# Reading a nanobody interface with a prophage protein

A helix cysteine lies at the heart of the modelled binding site on this target, a prophage protein from Gammaproteobacteria. Near it, a second helix presents both charged and hydrophobic side chains, and a loop offers a proline and a leucine. The binder is a nanobody (VHH).

Target sequence: MISTLKFNELEKRVVALELALTSMQRKGSVPEGMALLTTLATEMGLSTCKAEELARNCGVMIVRHGNGHAVHEAKFREAALIIIKGAKRKYGSKYWYHPLIGKFTMSVRPQL

Starting nanobody: EVQLVESGGGLVQAGGSLRLSCVASGITISTAFLAWYRQPPGNERDWVATIHSSSIGYADSVKGRFTVSRDNAKNTLYLQMNSLEPEDTATYYCWDLTNNIWGQGTLVTVSS

Structure prediction before any mutation:
């Protein structure tokens, strides 16, 4: 009886915390003007690691969002396009180089 | 024609401060995508800081010691360097990433 009541109370608190955490993640959905780093990395054809390096090196706002990061979308896109445009590829290599982010790969060039 | 002219380098003791200037012509500092780079003697160029619009990024080695600013009326980019160390000895360059234009550089020597 007492053990069962303690267990039920603890279980209710765990469920409440899980719901609150899920609600915080949903309510903490990407703020206006921000986008998920992973989404922008994929769109630009960059690894998430290189997209993060790019954002940091260009001073683009990065905030935690769930298990990842969100970045200021317009500033990230603007910086990324300039860097990608200025990147060079060695003959016969799959690697691109830009002084600001070093060696990287691009799976697809961004359009526009 | 885009031109960048660095100045303000010199000899300073460890722990000292210097402010570098990069005077631009042919571009507008307030909207330019600019960076400070440095080349230590006998080494490759290293990224120091980037400024684009209101976004500023710093290399880990200079965070808290160096500050980038600009004076739009004078079309000039600044690098305030505090708590200088012998490892900060280098030729410092201003770089316009959009137009791929480099300045001539200004030498900073930090003695112990």
């Amino acid at each position: 009886m007492i053990s069962t009541l303690k267990f039920n109370e603890l279980e209710k608190r765990v469920v409440a915390l899980e719901l609150a955490l899920t609600s915080m993640q949903r309510k903490g959905s990407v703020p206006e003007g921000m986008a998920l780093l992973t989404t922008l990395a994929t769109e630009m054809g960059l690894s998430t690691c290189k997209a993060e390096e790019l954002a940091r090196n260009c001073g683009v706002m990065i905030v935690r969002h769930g298990n990842g990061h969100a970045v200021h979308e317009a500033k990230f896109r603007e910086a990324a396009l300039i860097i990608i445009k200025g990147a060079k590829r060695k003959y016969g290599s799959k690697y691109w180089y830009h002084p600001l982010i070093g060696k990287f790969t691009m799976s697809v060039r961004p359009q526009l | 024609e885009v031109q960048l002219v660095e100045s303000g380098g010199g000899l300073v003791q460890a722990g000292g401060s210097l402010r570098l200037s990069c005077v631009a012509s042919g571009i507008t500092i307030s909207t330019a995508f600019l960076a400070w780079y440095r080349q230590p003697p006998g080494n490759e160029r290293d990224w120091v800081a980037t400024i684009h619009s209101s976004s500023i990024g710093y290399a880990d080695s200079v965070k808290g010691r160096f500050t980038v600013s600009r004076d739009n009326a004078k079309n000039t980019l600044y690098l305030q360097m505090n708590s200088l160390e012998p490892e900060d000895t280098a030729t410092y360059y201003c770089w316009d990433l959009t137009n791929n234009i480099w300045g001539q550089g200004t030498l900073v020597t930090v003695s112990s």

Numbering runs sequentially along each chain and follows no antibody scheme. Every structure and outcome here is a computed prediction, with no binding measurements behind it. Each trial edits the parent, meaning the best nanobody so far.

At the start, the binder's CDR2 lies against target N57, C58, G59, K75 and E78, and its CDR1 meets target C58, A79 and I82. CDR3 covers target H98 and P99, while binder framework residues Y37 and W47 together reach target N57, P99 and L100.

## Trial 1: S54K/I56E

In CDR2, binder S54 hydrogen-bonds to target K75, and binder I56 grazes target C58 and G59. What does S54K/I56E do?

Result: The variant ranks far worse than the parent and has no reliable pose. A lysine facing target K75 may be repelled by the like charge, although the glutamate could also contribute.

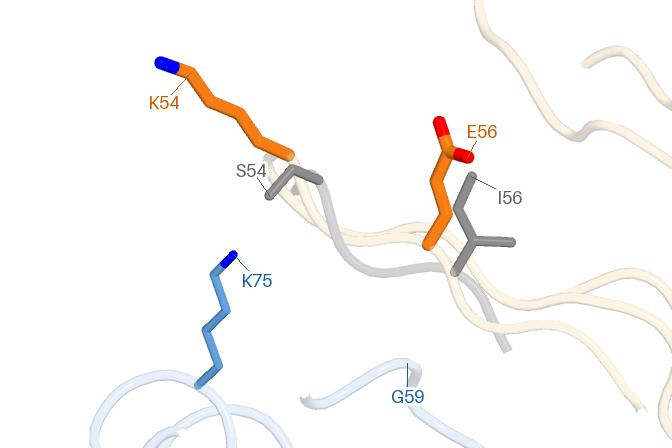
S54K/I56E near target G59 and K75, with old side chains in gray, new ones in orange and target residues in blue. These views use one predicted model apiece and draw its polar contacts as dashes; the discussion ignores those that don't recur across predictions.

## Trial 2: S55N/I56T

Binder S55, also in CDR2, rests against target G59 and hydrogen-bonds to its backbone and to target K75. Binder I56 is peripheral. How does S55N/I56T fare?

Result: The predicted effect is negative. The nanobody's placement becomes uncertain, leaving no contacts to show which edit is responsible.

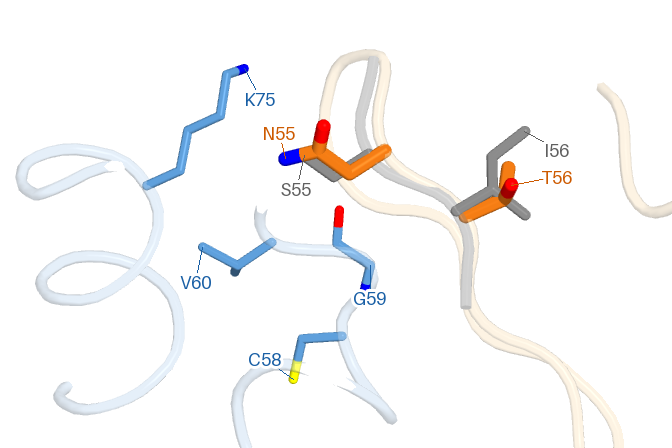
S55N/I56T beside target C58, G59, V60 and K75.

## Trial 3: S55D/L97F

Binder S55 links target G59 and K75, while L97 in CDR3 only skims target I82, H98 and L100. Is S55D/L97F favorable or unfavorable?

Result: It is computed to be strongly unfavorable, and no dependable pose emerges. Aspartate may be costly to bury against the target backbone, or phenylalanine may be too bulky.

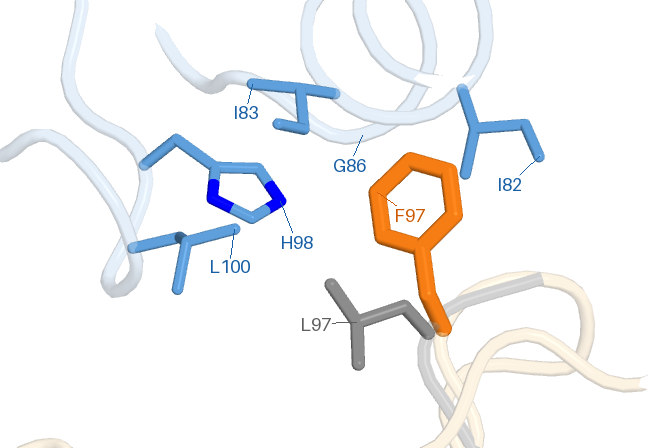
L97F laid onto the parent's pose, among target I82, I83, H98 and L100.

## Trial 4: S55D/G57N

Binder G57 in CDR2 lies loosely along target R56 to G59, close to the hydrogen bonds of binder S55. What follows from S55D/G57N?

Result: The design ranks much lower, with no trustworthy docking. The aspartate is again a suspect, but asparagine may also crowd a spot where glycine needs little room.

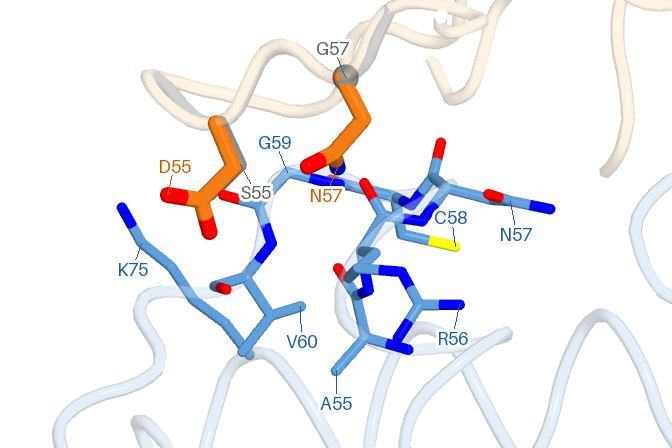
S55D/G57N superimposed on the parent's pose, with target R56, N57, C58, G59 and K75.

## Trial 5: F33I/S55D

In CDR1, binder F33 presses against target C58, A79 and I82, and in CDR2, S55 holds target G59 and K75. Where does F33I/S55D rank?

Result: It ranks far lower than the parent, and its binding mode is unresolved. All three designs containing S55D share this fate, which casts suspicion on the aspartate without isolating it.

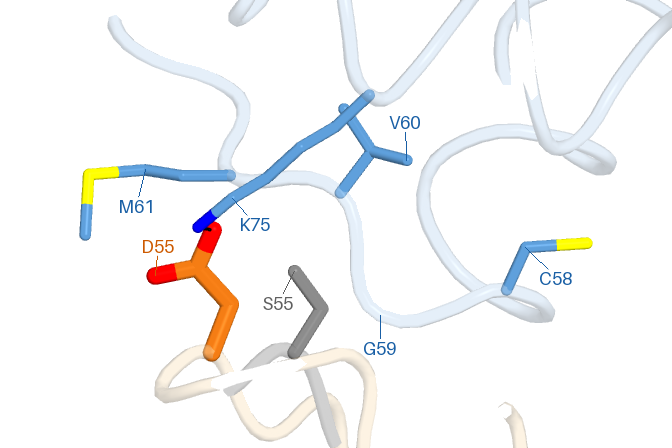
S55D with target C58, G59, V60, M61 and K75.

## Trial 6: S54A

Binder S54 makes a hydrogen bond to target K75. What happens when S54A removes just its hydroxyl?

Result: The modelled interaction gets much weaker, and the complex cannot be placed with confidence. This lone edit suggests that a polar partner for target K75 helps hold the starting pose.

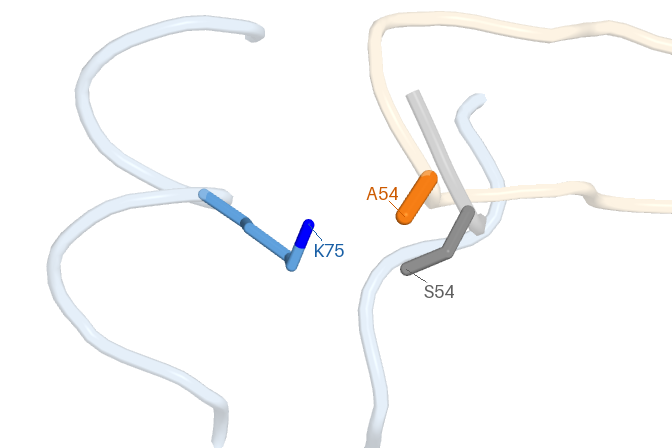
S54A opposite target K75.

## Trial 7: F33L

The ring of binder F33 covers the hydrophobic patch of target C58, A79 and I82. How does F33L, another hydrophobic side chain, compare?

Result: The predicted effect is large and negative, with no settled pose. Hydrophobicity alone seems insufficient, and the broad, flat ring probably fills this patch better than a smaller, branched chain.

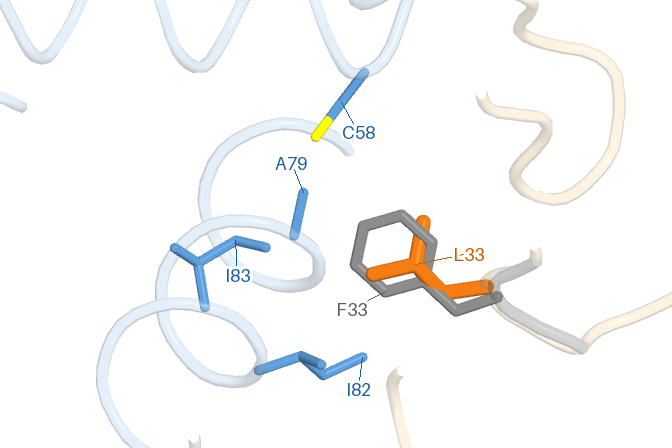
F33L against target C58, A79, I82 and I83.

## Trial 8: F33R/T50N

Binder T50 in CDR2 hydrogen-bonds to the backbone of target N57 and, like binder F33, touches target C58. What is the effect of F33R/T50N?

Result: This pair is computed to be highly unfavorable and yields no credible pose. Arginine would bring a charge onto a hydrophobic patch, a likely penalty, though losing the threonine may matter too.

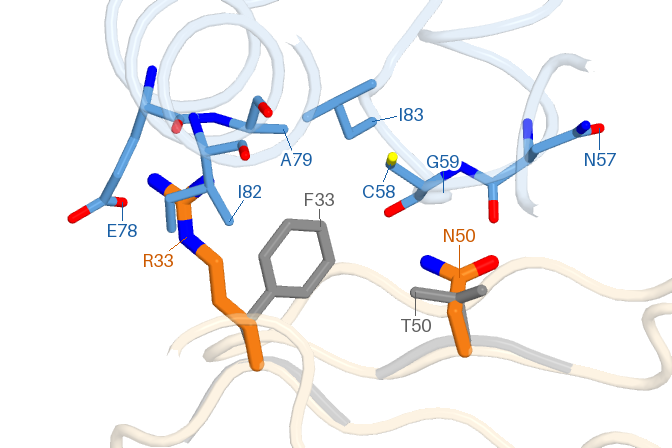
F33R/T50N laid onto the parent's pose, near target N57, C58, A79 and I82.

## Trial 9: L97V

Binder L97 makes only glancing contact with target I82, H98 and L100. What does shortening it with L97V do?

Result: The design ranks better and becomes the parent. Binder V97 packs against target L100, and binder F33 and Y37 gain contact with that same leucine. The compact valine plausibly lets the target loop settle closer.

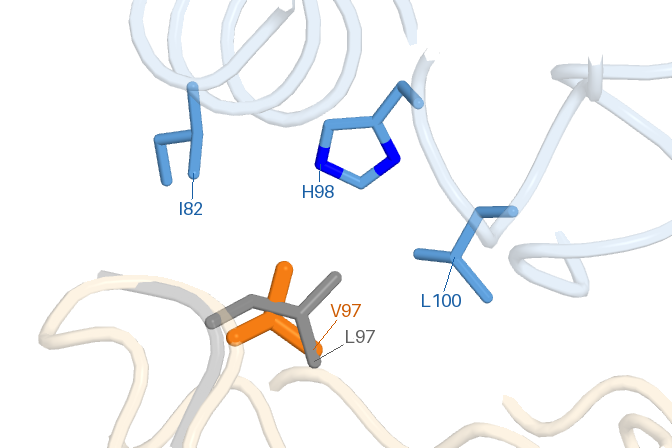
L97V beside target I82, H98 and L100.

## Trial 10: F33D/H52F

Binder F33 now touches target C58, A79, I82, I83 and L100, and H52 in CDR2 leans on target E78. How does F33D/H52F fare?

Result: It ranks far worse, and its placement is unreliable. Burying aspartate among hydrophobic residues is the likeliest cause, so little can be concluded about H52F.

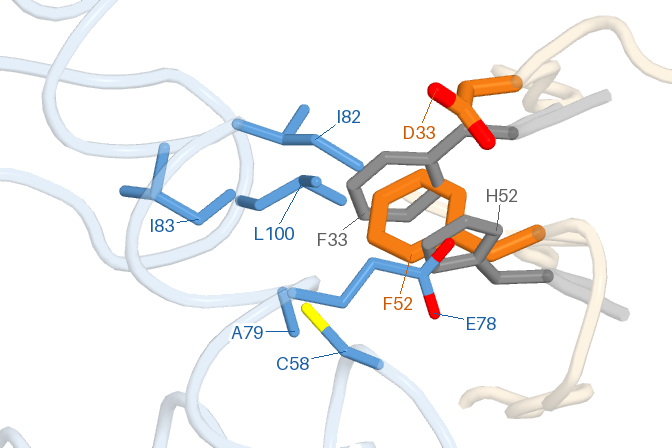
F33D/H52F with target C58, E78, A79, I82 and L100.

## Trial 11: S55N/G57A

In this parent, binder S55 rests on target G59, and binder G57 brushes target R56 to G59. Which way does S55N/G57A move the ranking?

Result: The variant ranks higher, and both edits are carried forward. Binder N55 packs against target G59 and K75, while binder A57 meets target N57. Slightly larger neutral side chains probably fill small gaps, but neither edit can take sole credit. S55N also appears in trial 2, so its companion edit or the parent apparently matters.

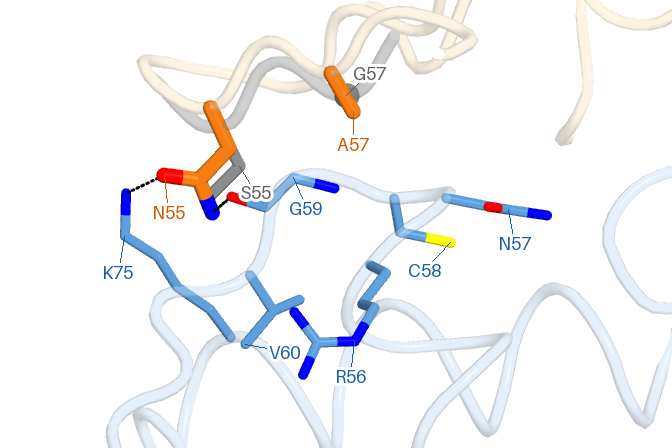
S55N/G57A alongside target R56, N57, C58, G59 and K75.

## Trial 12: F33L/I56R

Binder F33 contacts target C58, A79, I82 and L100, whereas binder I56 hardly reaches target G59. What does F33L/I56R do in this parent?

Result: The modelled interaction gets weaker. Binder L33 keeps target C58, A79 and I82 but loses L100, and binder R56 stays peripheral. Thinner coverage by leucine would fit trial 7, although the arginine may share the blame.

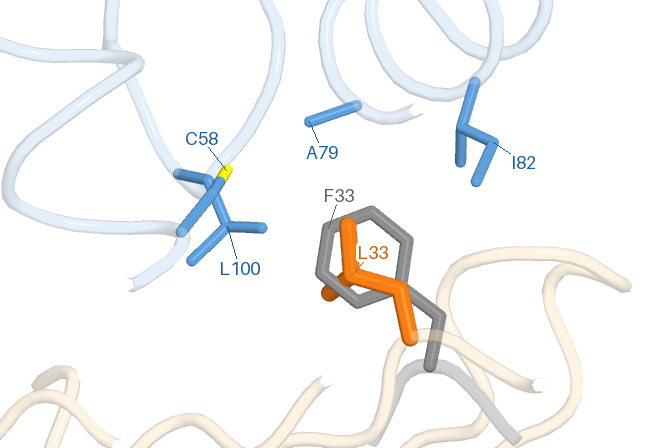
F33L facing target C58, A79, I82 and L100.

## Trial 13: W95I/T98F

In CDR3, binder W95 lies across target H98, P99 and L100, and binder T98 grazes target I82. What is the outcome of W95I/T98F?

Result: The predicted effect is strongly negative, and no convincing pose remains. Tryptophan offers a flat face well suited to proline and histidine rings, which isoleucine probably cannot replace. The added phenylalanine might also clash.

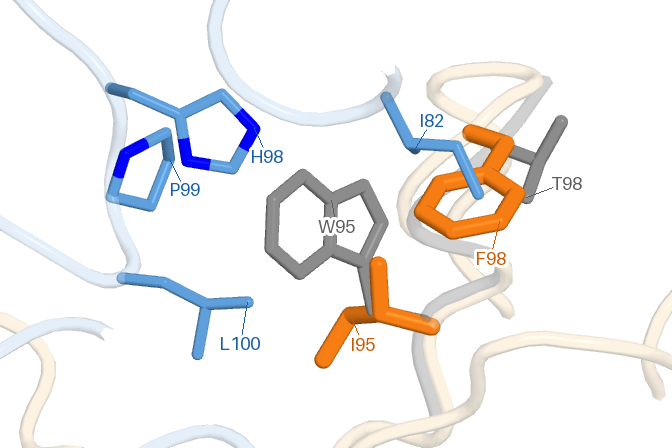
W95I/T98F superimposed on the parent's pose, with target I82, H98, P99 and L100.

## Trial 14: I56F

Binder I56 has only a faint contact with target G59. Does the aromatic ring of I56F change anything?

Result: The edit is computed to be unfavorable. Binder F56 touches target G59 just as faintly, so the contacts do not explain the drop.

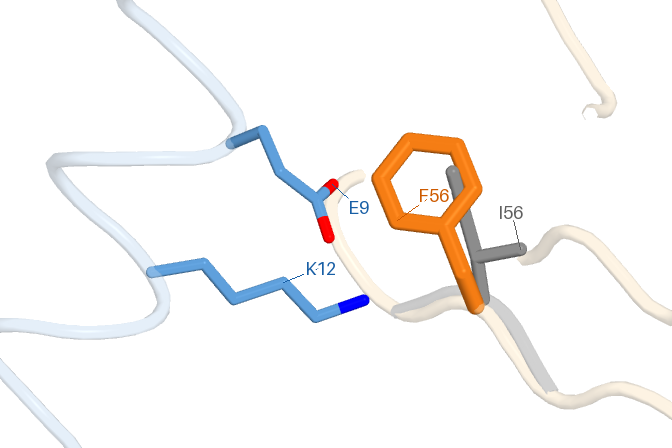
I56F with the parent laid onto the variant's pose, showing target E9 and K12.

## Trial 15: S54G/N55I

Binder S54 now only brushes target K75, while binder N55 sits against target G59 and K75. How does S54G/N55I compare?

Result: It ranks much worse. Binder G54 has no consistent contact, and binder I55 packs against target G59 and M61, away from K75. Binder S53 picks up target K75, and binder H52 trades its packing with target E78 for a hydrogen bond to the target C58 backbone. These gains apparently cannot offset the loss of two polar side chains near the lysine, and glycine may also loosen the loop.

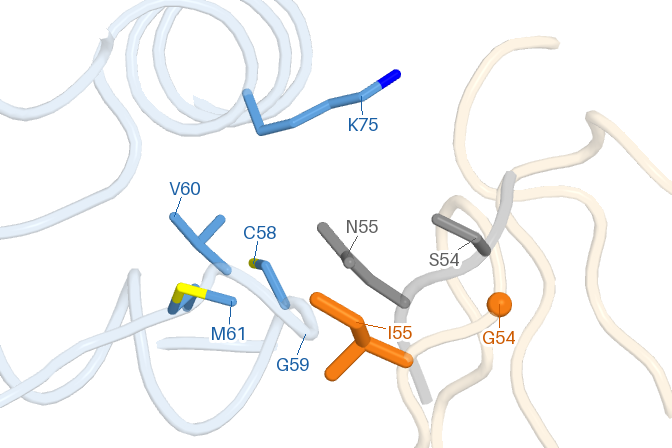
S54G/N55I near target C58, G59, M61 and K75.

## Trial 16: H52W/S54D

Binder H52 rests on target E78, and binder S54 is in light contact with target K75. What does H52W/S54D bring?

Result: The modelled interaction gets stronger, making this design the parent. Binder W52 hydrogen-bonds to the backbone of target C58 and spreads over target K75, E78 and A79. Binder D54 forms a salt bridge with target K75, while binder F33 loses target L100. The indole's broad face and NH donor likely combine with the charge pairing, though this trial cannot separate their shares.

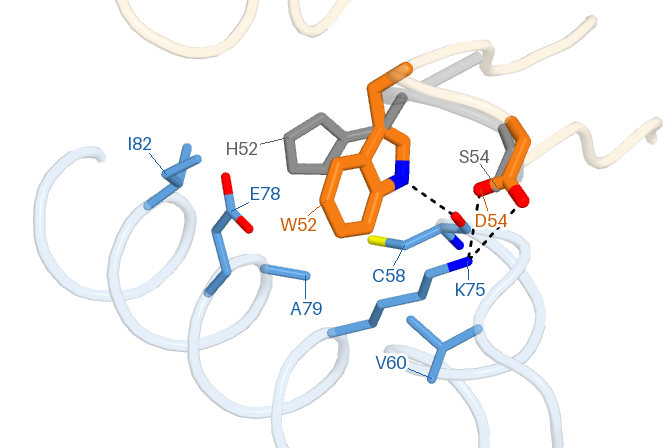
H52W/S54D among target C58, K75, E78 and A79.

## Trial 17: W52R

Binder W52 bonds to the target C58 backbone and covers target K75, A79 and the acidic E78. How does the basic side chain of W52R fare?

Result: The design ranks far lower. Binder R52 forms a salt bridge with target E78 and a hydrogen bond to the target K75 backbone, and binder F33 and W95 regain target L100. However, the bond to target C58 and the packing against target K75 and A79 are gone. A charge pair seems a poor substitute for the fitted ring.

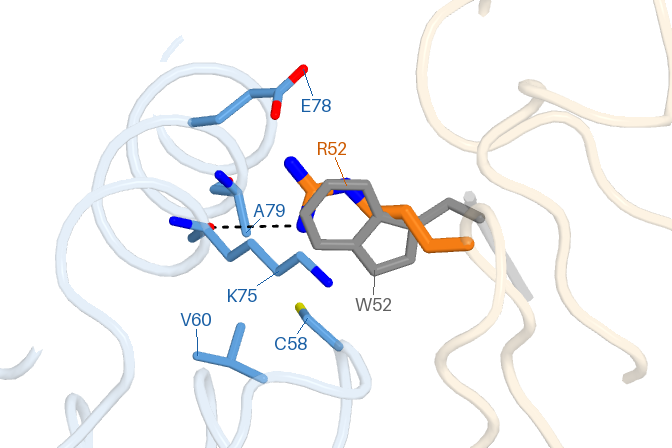
W52R beside target C58, K75, E78 and A79.

## Trial 18: F33I/N55Q

Binder F33 covers target C58, A79 and I82. Binder N55 touches target G59 and K75, now hydrogen-bonding to the lysine. What is the effect of F33I/N55Q?

Result: The pair is computed to be very unfavorable, leaving the pose in doubt. One position stays hydrophobic and the other an amide, so shape is the probable issue: the missing ring, the longer amide, or both.

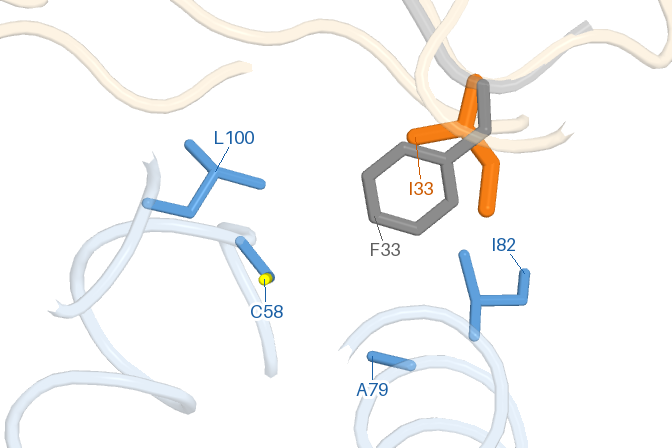
F33I laid onto the parent's pose, with target C58, A79, I82 and L100.

## Trial 19: W52L

Binder W52 bridges the target C58 backbone and the helix carrying target K75, E78 and A79. Where does W52L rank?

Result: It ranks far worse. Binder L52 scarcely reaches those residues, and target K75 loses both its salt bridge to binder D54 and its hydrogen bond to binder N55. Binder F33 and W95 regain target L100 without making up the difference. Tryptophan thus appears to position its CDR2 neighbors as well as supplying contacts of its own.

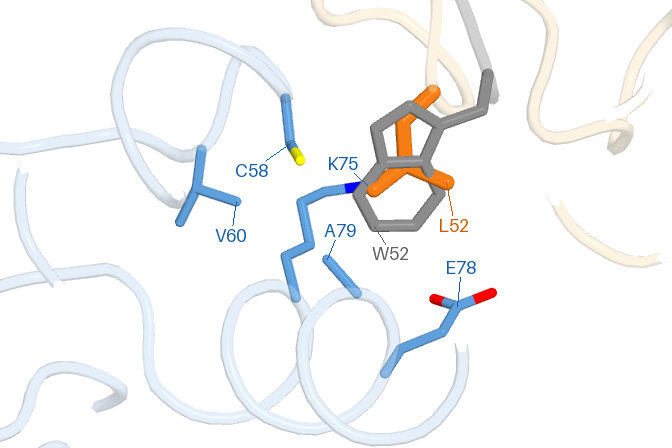
W52L with target C58, K75, E78 and A79.

## The best design

The best design comes from trial 16. It carries H52W/S54D/S55N/G57A/L97V, ranks far better than the starting nanobody and has a confidently predicted interface.

Final sequence: EVQLVESGGGLVQAGGSLRLSCVASGITISTAFLAWYRQPPGNERDWVATIWSDNIAYADSVKGRFTVSRDNAKNTLYLQMNSLEPEDTATYYCWDVTNNIWGQGTLVTVSS

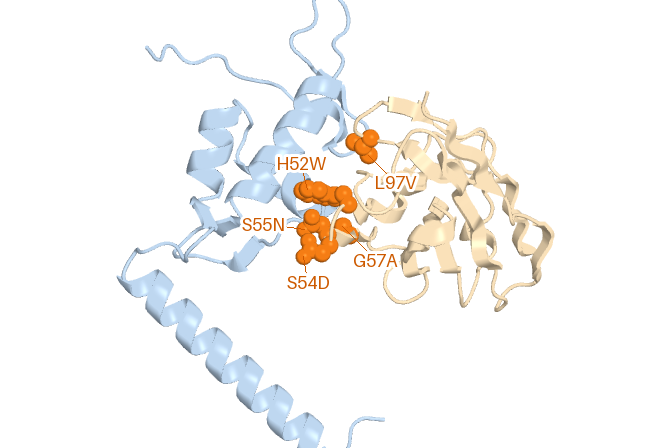
The whole final complex, with the target in pale blue, the binder in pale orange and side chains that differ from the start as orange spheres.

## What this target wants from a binder

The predictions favor aromatic side chains at three binder positions: F33 over target C58, A79 and I82, W52 between the target C58 backbone and the neighboring helix, and W95 over target H98 and P99. Single edits support the first two, while the case for W95 rests on a paired edit.

Around target K75 they favor polar partners, with an acid at binder position 54 and a short neutral amide at 55. Compact side chains suit the other edited spots: binder A57 against target N57, and binder V97 against target L100. Binder Y37 and T50 add hydrogen bonds to the target backbone and binder W47 adds packing, though none of these is tested alone.

The predictions disfavor aliphatic or charged replacements for binder F33, leucine or arginine in place of W52, and alanine at 54. Designs with lysine or glycine at 54, or with aspartate, isoleucine or glutamine at 55, also rank far lower, always alongside a second edit. Binder I56 is best left as it is, since every design that changes it ranks lower despite its slight contact with the target.